A phenylalanine projects from one helix of plasmid stabilization protein, the target here, and forms a nonpolar patch with a nearby isoleucine and leucine. Polar and charged side chains lie alongside. The binder is an antibody Fv, with each chain numbered sequentially. All structures and binding outcomes below come from computation, not experiment.

Target: MIYRVIVTARANADTIEAFRFKIEQSTQAAARWLAGLEKAIAKLSKFPERHPVAEEESERLGITLRQMIYGKKPGTYRLLFSIEDDAVVLHFIRHSARNLIDPGED

Starting Fv: VH: EVQLVESGGGLVQPGGSLRLSCAASGFTYSITATHWVRQAPGQGLEWVAYILARVGSTSYADSVKGRFTISADTSKNTAYLQMNSLRAEDTAVYYCARLRLPSEDEPEDSENFYWGQGTLVTVSS VL: DIQMTQSPSSLSASVGDRVTITCRASQSISNYLAWYQQKPGKAPKLLIYSASTLQSGVPSRFSGSRSGTDFTLTISSLQPEDFATYYCQQYYDDPFRWTFGQGTKVEIK

Predicted complex (target, then binder):
């Protein structure tokens, strides 16, 4: 089954934040990182259920969130998404060293 | 098959406006920057602007800053160049171009470059 | 801005000649340099990218090399279809911006 992949406004904002940080260090690295991110997001359309549940975030937010790890250590990112009927909804993109999502801070 | 097709060129008077379109088709991944490059008659290639719509990033050459605006409609896989306050020196063939850079899990020398065939803009009384 | 200084601006050559065109970057751009061929009325045609990688379908008489910030396009044996204008382009600063050399016109002697 192929799911439609929906990127939320928050996930877009997370992407913009990460990209701006990276481009200040290297435009080439930022461009390659973004290309890889979009490829990773596209992969969520197939077999999204194989990715592990993000237990703490799911419990905190009251919805089942799964995670995909993107990138190479130490600068990996967690793609936090939910599976809806015919769609995967990408909610957050968080640097792996970041604290847990605070529900009040959206 | 991957294609970029420019449209919207034509004859316009100085001070006038024109909007160019760059329609992309055949791309598996639509996240690439779109660049506009122009070439005045008998002259070299001049970079004009880019847009990376995924992150809302744009930049312009000094020669067009404040007069040209680049935008995109990702649902149509189309970029636009709005050209205002046109001058005779803006007369050129306008190309759109894209560069697909390999991700970190692909070979480093697997870039893909795509160019349209160009659209002519003539600014003349 | 990263400036690309291309030389010569023009050259005359005969079929069979070895032709060398040089492009110098104002700063390090690693291997992020492309070479294009352009004929009148046509879009630029990519020849070489990543400084030395030959684009698919481009004849092997074309080659590129890098030494620091100096880049060279070589045509080992010029053919009648090679009379054109050649441009270098940095894409080190992609997607932020591109810059092109001013071009080298290769004319029949």
């Amino acid at each position: 089954m192929i799911y439609r992949v929906i990127v939320t406004a928050r996930a877009n904002a997370d992407t913009i934040e990460a990209f701006r940080f990276k481009i200040e260090q290297s435009t080439q690295a930022a461009a390659r990182w973004l290309a890889g991110l979009e490829k990773a997001i596209a992969k969520l359309s197939k077999f999204p259920e194989r990715h592990p549940v993000a237990e703490e975030e799911s419990e905190r937010l009251g919805i089942t969130l799964r995670q995909m790890i993107y990138g190479k250590k130490p600068g990996t990112y967690r793609l936090l998404f939910s599976i809806e009927d015919d769609a995967v909804v990408l909610h957050f993109i968080r640097h792996s060293a970041r604290n847990l999502i605070d529900p009040g801070e959206d | 098959e991957v294609q970029l097709v420019e449209s919207g060129g034509g004859l316009v008077q100085p001070g006038g406006s024109l909007r160019l379109s760059c329609a992309a088709s055949g791309f598996t991944y639509s996240i690439t920057a779109t660049h506009w490059v122009r070439q005045a008659p008998g002259q070299g290639l001049e970079w004009v602007a880019y847009i990376l719509a995924r992150v809302g990033s744009t930049s312009y050459a000094d020669s067009v800053k404040g007069r040209f605006t680049i935008s995109a409609d990702t649902s149509k896989n189309t970029a636009y160049l709005q050209m205002n306050s046109l001058r005779a020196e803006d007369t050129a063939v306008y190309y759109c171009a894209r560069l697909r850079l390999p991700s970190e899990d692909e070979p480093e020398d697997s870039e893909n470059f795509y160019w349209g065939q160009g659209t002519l803009v003539t600014v003349s009384s | 801005d990263i400036q690309m200084t291309q030389s010569p601006s023009s050259l005359s050559a005969s079929v069979g000649d070895r032709v060398t065109i040089t492009c110098r970057a104002s700063q390090s751009i690693s291997n992020y340099l492309a070479w294009y061929q352009q004929k009148p009325g046509k879009a630029p045609k990519l020849l070489i990218y990543s400084a030395s990688t030959l684009q698919s379908g481009v004849p092997s008489r074309f080659s590129g090399s890098r030494s620091g910030t100096d880049f060279t396009l070589t045509i080992s044996s010029l053919q009648p279809e090679d009379f054109a204008t050649y441009y270098c382009q940095q894409y080190y600063d992609d997607p932020f911006r591109w810059t092109f050399g001013q071009g080298t016109k290769v004319e029949i002697k």

In the starting model, heavy CDR-H1 and CDR-H2 cover the region around target Phe19, Leu34 and Glu38. CDR-H3 reaches target Arg32, Ala35 and Lys39, while the light chain meets target Gln28. Each trial modifies the running best, and its mutations are carried forward only if predicted binding improves.

## Trial 1: heavy Leu99

Heavy Leu99Gln replaces a CDR-H3 leucine that has no lasting contact with the target. Predicted affinity increases, and the variant becomes the running best. The glutamine makes no stable contact either, although light Asp94 now rests against target Thr27. The effect may be indirect, through loop positioning.

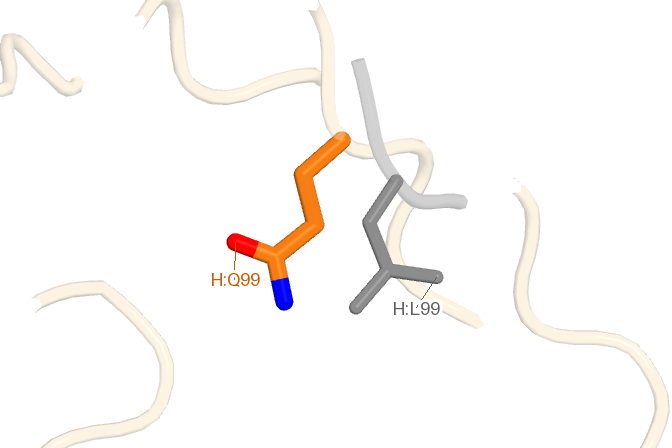
Heavy Leu99Gln, with the old side chain gray and the new one orange; target residues, blue in other close-ups, are too distant to appear. These views use one predicted model apiece and draw its polar contacts as dashes; the discussion ignores those that don't recur across predictions.

## Trial 2: heavy Asp105 and light Tyr32

Heavy Asp105Glu/light Tyr32Ser alters an aspartate paired with target Lys39 and a tyrosine that lies against target Gln28 and hydrogen-bonds to it. Predicted binding is reduced. The glutamate pairs with target Lys43 instead, and the serine hardly reaches Gln28. Either change could be responsible.

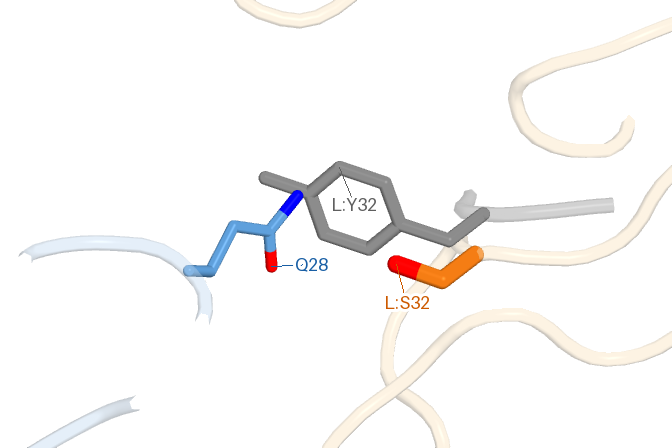
Light Tyr32Ser beside target Gln28.

## Trial 3: light Tyr32

Light Tyr32Glu changes only the tyrosine that engages target Gln28. The variant comes out behind in the prediction. Glutamate merely grazes Gln28, as serine did, suggesting that the ring supplies both a packing surface and the reach for a hydrogen bond.

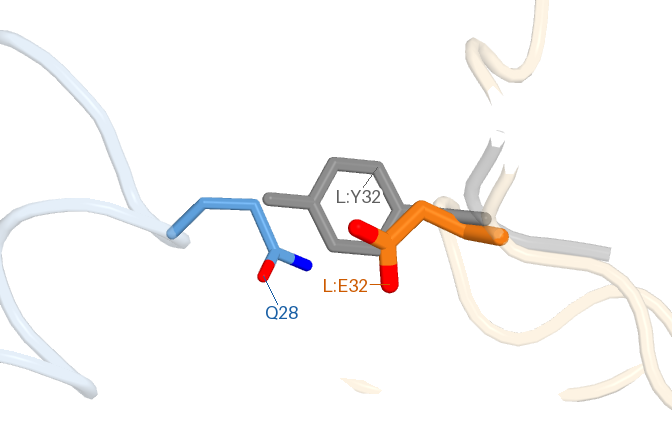
Light Tyr32Glu beside target Gln28.

## Trial 4: heavy Val55 and Asp105

Heavy Val55Ser/Asp105Asn replaces a valine nestled against target Ile16, Phe19 and Leu34, and neutralizes a partner of target Lys39. Predicted affinity decreases sharply. The Fv can no longer be placed reliably, so its contacts are unknown. Losing nonpolar surface and losing charge are both plausible causes.

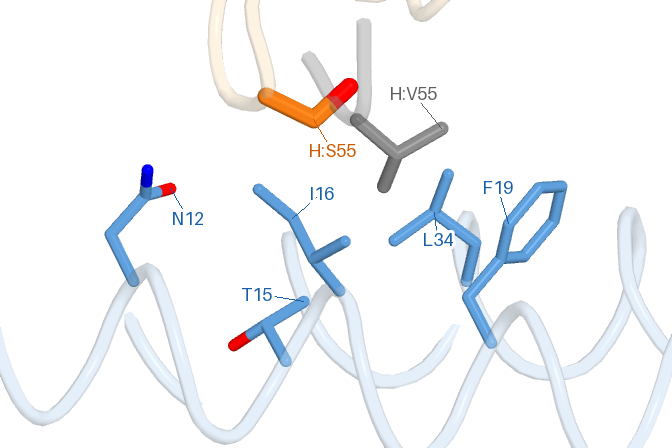
Heavy Val55Ser with target Ile16, Phe19 and Leu34.

## Trial 5: heavy Pro102

Heavy Pro102Ile exchanges a CDR-H3 proline that leans on target Arg32. The mutation is predicted to improve binding and joins the running best. Isoleucine only brushes target Arg32 and Ala35, so the contacts do not explain the gain. Releasing proline's backbone constraint may help the loop settle.

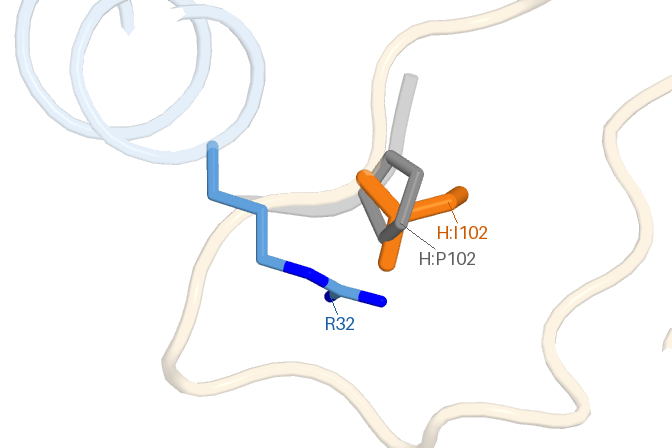
Heavy Pro102Ile next to target Arg32.

## Trial 6: light Tyr92

Light Tyr92His replaces a tyrosine that by now has only slight contact with target Gln28. Predicted binding is essentially unchanged, and the tyrosine stays. Histidine skims target Thr27 and Gln28, while heavy Ser103 gains a backbone hydrogen bond to target Arg32. Neither ring appears to contribute much.

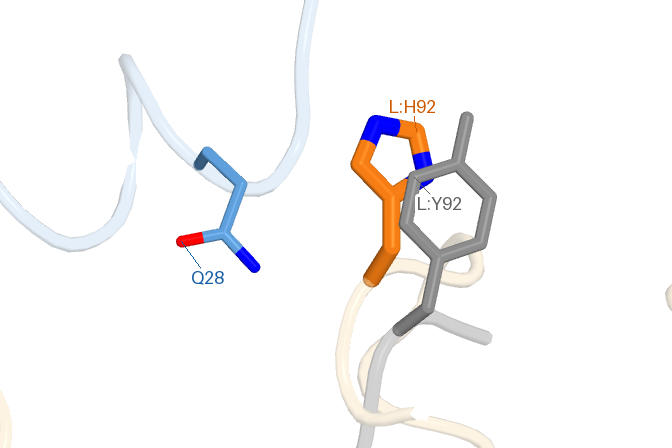
Light Tyr92His near target Gln28.

## Trial 7: heavy Ser30 and Arg54

In heavy Ser30Arg/Arg54Ser, the original serine has no stable contact, whereas the original arginine hydrogen-bonds to target Asn12, lies along Thr15, Leu34 and Glu38, and forms a salt bridge with Glu38. The variant is predicted to bind far worse. Heavy Arg30 takes over the salt bridge, but heavy Ser54 scarcely meets target Ile16 and Leu34. Relocating the charge apparently cannot replace the whole set of interactions.

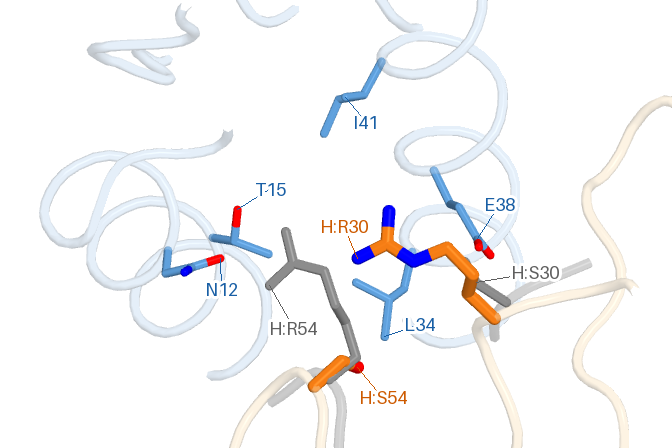
Heavy Ser30Arg/Arg54Ser with target Asn12, Thr15, Leu34 and Glu38.

## Trial 8: heavy Tyr29 and Ile31

Heavy Tyr29Glu/Ile31Asn changes a tyrosine that grazes target Lys39 and an isoleucine seated on target Leu34 and Glu38. Predicted binding is greatly reduced. The glutamate finds no lasting partner, the asparagine contacts target Leu34, Ala35 and Glu38, and light Tyr32 gains a hydrogen bond to target Gln28. A polar amide against leucine may be costly, though the two mutations cannot be separated here.

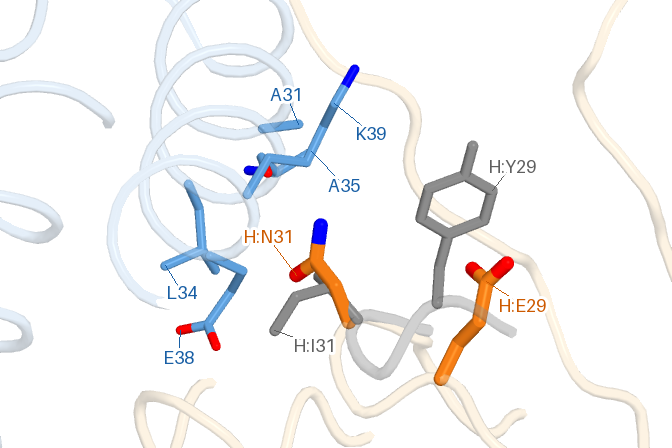
Heavy Tyr29Glu/Ile31Asn with target Leu34, Ala35, Glu38 and Lys39.

## Trial 9: heavy Ser103

Heavy Ser103Asp puts a charge where serine touches target Ala35 and hydrogen-bonds to Lys39. Predicted affinity stays about level, so the running best stands. The aspartate contacts target Ala35 and Gly36, makes a backbone hydrogen bond to Arg32, and pairs with Lys39. However, heavy Asp105 trades that lysine for target Lys72, heavy Arg100 brings positive charge near Lys39, and heavy Leu101 leaves target Ala31. Gains and losses probably cancel.

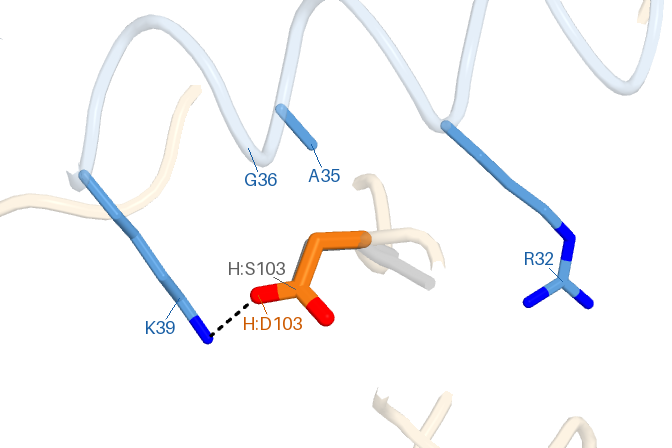
Heavy Ser103Asp with target Arg32, Ala35, Gly36 and Lys39.

## Trial 10: heavy Leu52 and light Asp94

Heavy Leu52Phe/light Asp94Gln enlarges a leucine resting on target Leu34 and replaces an aspartate hydrogen-bonded to target Thr27. The pair comes out far behind in the prediction. Phenylalanine contacts target Phe19 and Leu34, but heavy Arg54 and Val55 both lose Leu34. Glutamine touches Thr27 without the hydrogen bond. Crowding within CDR-H2, the missing bond, or both could account for the decline.

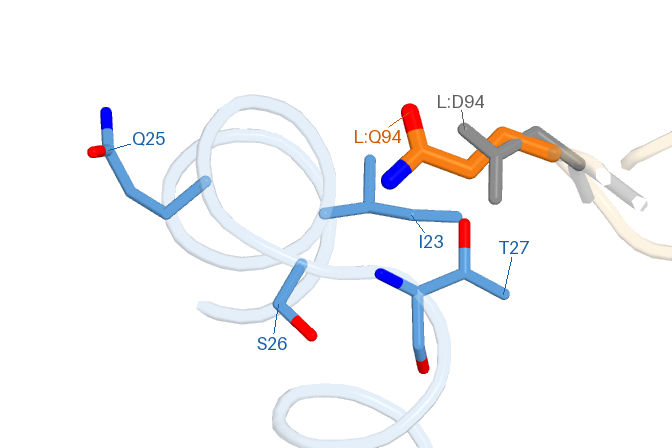
Light Asp94Gln with target Ile23, Gln25, Ser26 and Thr27.

## Trial 11: heavy Ser103

Heavy Ser103Phe substitutes an aromatic ring for the serine that meets target Ala35 and Lys39. This is predicted to impair binding severely, and no dependable model of the complex emerges. Since aspartate was tolerated, the position probably needs a small polar group that fits close to the helix.

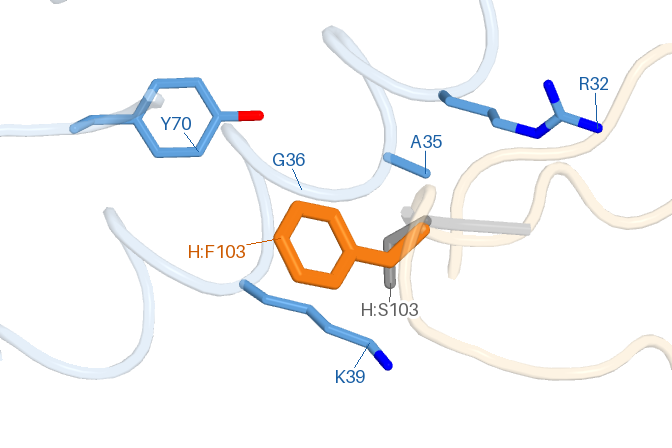
Heavy Ser103Phe with target Arg32, Ala35, Gly36, Lys39 and Tyr70.

## Trial 12: heavy Val55

Heavy Val55Ala trims the side chain that spans target Ile16, Phe19 and Leu34. Predicted affinity decreases steeply. Alanine retains only Phe19, which suggests that valine's two methyl branches are needed to cover the nonpolar patch.

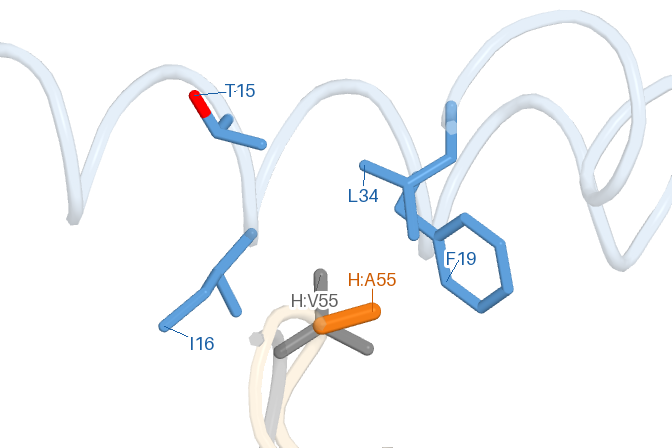
Heavy Val55Ala facing target Thr15, Ile16, Phe19 and Leu34.

## Trial 13: heavy Ile31

Heavy Ile31Asp introduces an acid where isoleucine sits against target Leu34 and Glu38. The variant is predicted to bind much worse. Aspartate holds no stable contact, heavy Asp105 loses its salt bridge to target Lys39, and light Tyr32 loses its packing against target Gln28. Lost hydrophobic contact and repulsion from Glu38 are the likely causes.

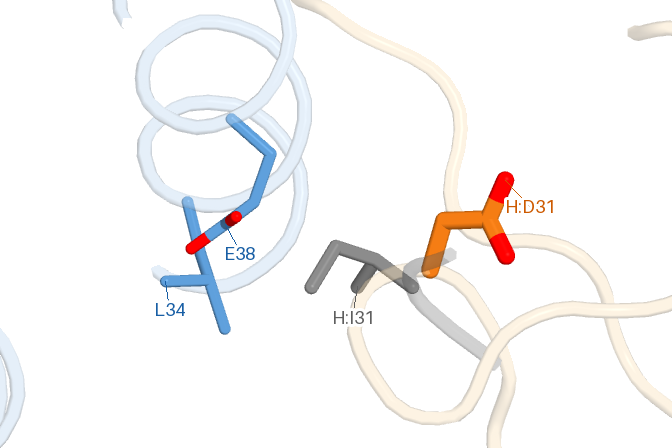
Heavy Ile31Asp facing target Leu34 and Glu38.

## Trial 14: light Asp94

Light Asp94Pro removes the side chain that touches and hydrogen-bonds to target Thr27. Predicted binding is about the same, and the mutation is not kept. Proline lightly brushes target Ile23, Glu24 and Thr27, while heavy Arg54 slips off target Thr15. The hydrogen bond seems dispensable, which makes heavy Leu52Phe the likelier cause in trial 10.

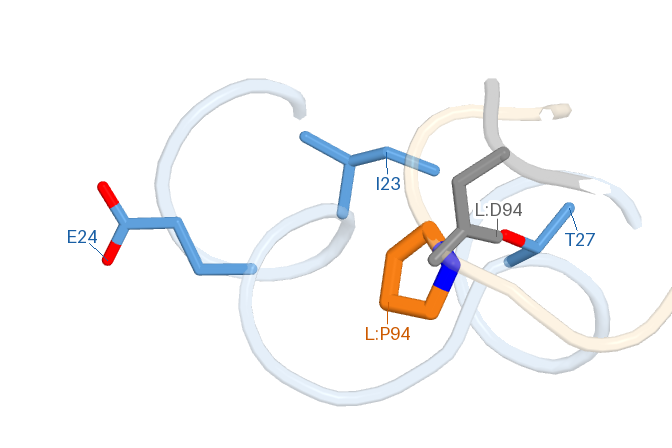
Light Asp94Pro near target Ile23, Glu24 and Thr27.

## Trial 15: heavy Arg54

Heavy Arg54Leu replaces the arginine that links target Asn12, Thr15, Leu34 and Glu38. A large decrease in predicted affinity follows. Leucine keeps only the Leu34 contact. It can apparently imitate part of arginine's nonpolar stem, but not the charged tip that engages Asn12 and Glu38.

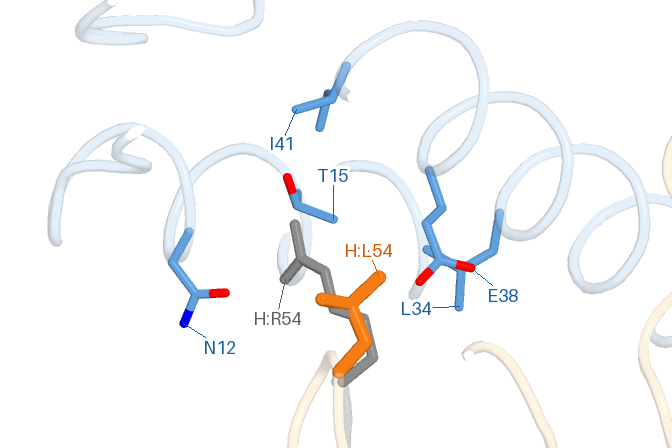
Heavy Arg54Leu among target Asn12, Thr15, Leu34 and Glu38.

## Trial 16: heavy Val55 and light Tyr92

Heavy Val55Phe/light Tyr92Val enlarges the valine on target Ile16, Phe19 and Leu34 and shrinks the tyrosine at the edge of target Gln28. Predicted binding is sharply reduced, and the bound arrangement becomes uncertain. The ring may be too large for the valine's space, although the light mutation could also contribute.

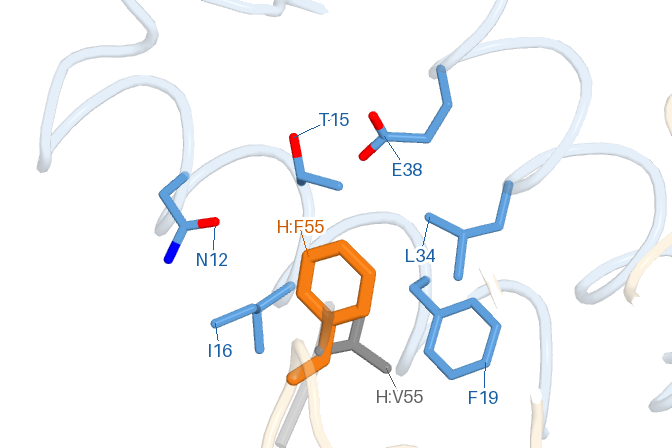
Heavy Val55Phe among target Ile16, Phe19, Leu34 and their neighbors.

## Trial 17: heavy Ser57 and light Tyr92

Heavy Ser57His/light Tyr92His changes a serine with no stable contact and the tyrosine that grazes target Gln28. The pair comes out ahead in the prediction, and both mutations enter the running best. Heavy His57 lies against target Phe19 and Ile23, light His92 has no lasting partner, and heavy Arg54 loses target Thr15. Because light Tyr92His alone was neutral in trial 6, the gain probably comes from heavy His57 covering more nonpolar surface.

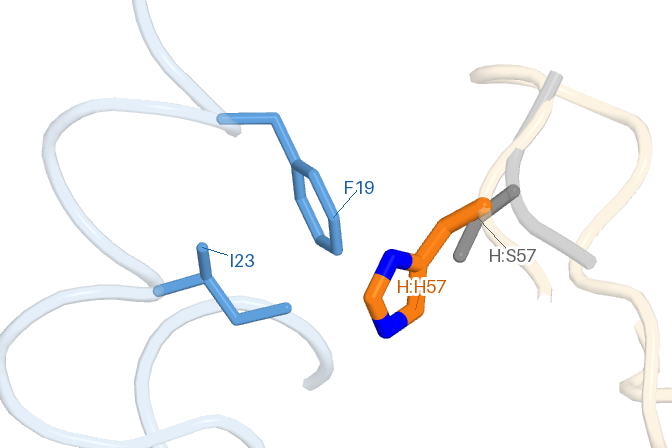
Heavy Ser57His beside target Phe19 and Ile23.

## Trial 18: heavy Ile102 and Glu108

Heavy Ile102Pro/Glu108Asp restores proline where isoleucine now rests on target Arg32, and shortens a glutamate that forms a salt bridge with the same arginine. Predicted affinity decreases. Both contacts survive, heavy Ser103 adds a backbone hydrogen bond to Arg32, and heavy Glu106 pairs with target Lys39, so the contacts leave the decline unexplained. A penalty for proline would agree with trial 5, but the shorter acid may also matter.

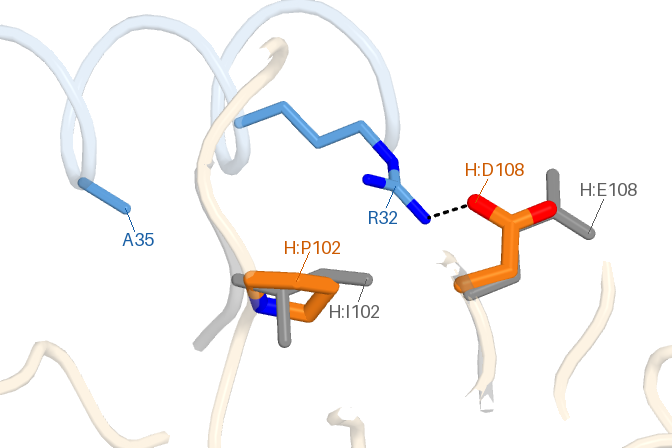
Heavy Ile102Pro/Glu108Asp with target Arg32 and Ala35.

## The resulting design

The best design overall is that of trial 17, carrying heavy Ser57His/Leu99Gln/Pro102Ile and light Tyr92His. It is predicted to bind far better than the starting Fv, and its interface is modelled with confidence.

Final Fv: VH: EVQLVESGGGLVQPGGSLRLSCAASGFTYSITATHWVRQAPGQGLEWVAYILARVGHTSYADSVKGRFTISADTSKNTAYLQMNSLRAEDTAVYYCARQRLISEDEPEDSENFYWGQGTLVTVSS VL: DIQMTQSPSSLSASVGDRVTITCRASQSISNYLAWYQQKPGKAPKLLIYSASTLQSGVPSRFSGSRSGTDFTLTISSLQPEDFATYYCQQYHDDPFRWTFGQGTKVEIK

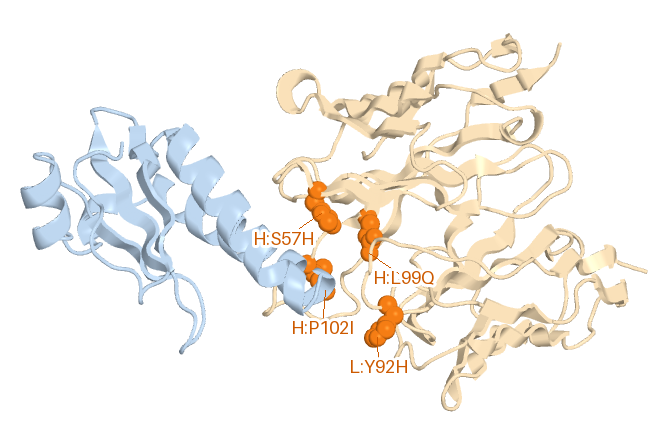
The final complex, with the target pale blue, the binder pale orange, and side chains that differ from the start as orange spheres.

The predictions favor a closely fitted nonpolar cover over target Ile16, Phe19 and Leu34, supplied by heavy Ile31, Leu52 and Val55 and extended toward target Ile23 by heavy His57. Beside it, they favor arginine at heavy position 54, reaching both target Asn12 and Glu38. Heavy position 103 suits a small polar residue, and light position 32 a tyrosine against target Gln28. In CDR-H3, heavy Gln99 and Ile102 are preferred for reasons the contacts leave open. Heavy Asp105 and Glu108 pair with target Lys39 and Arg32, though neither was tested alone.

The changes to avoid, on these predictions, are shrinking heavy Val55, replacing heavy Arg54, placing an acid at heavy position 31, and putting a bulky ring at heavy position 103. Phenylalanine at heavy position 52 or 55 is also suspect, although the evidence comes from paired mutations. Light positions 92 and 94 appear to leave more room for variation.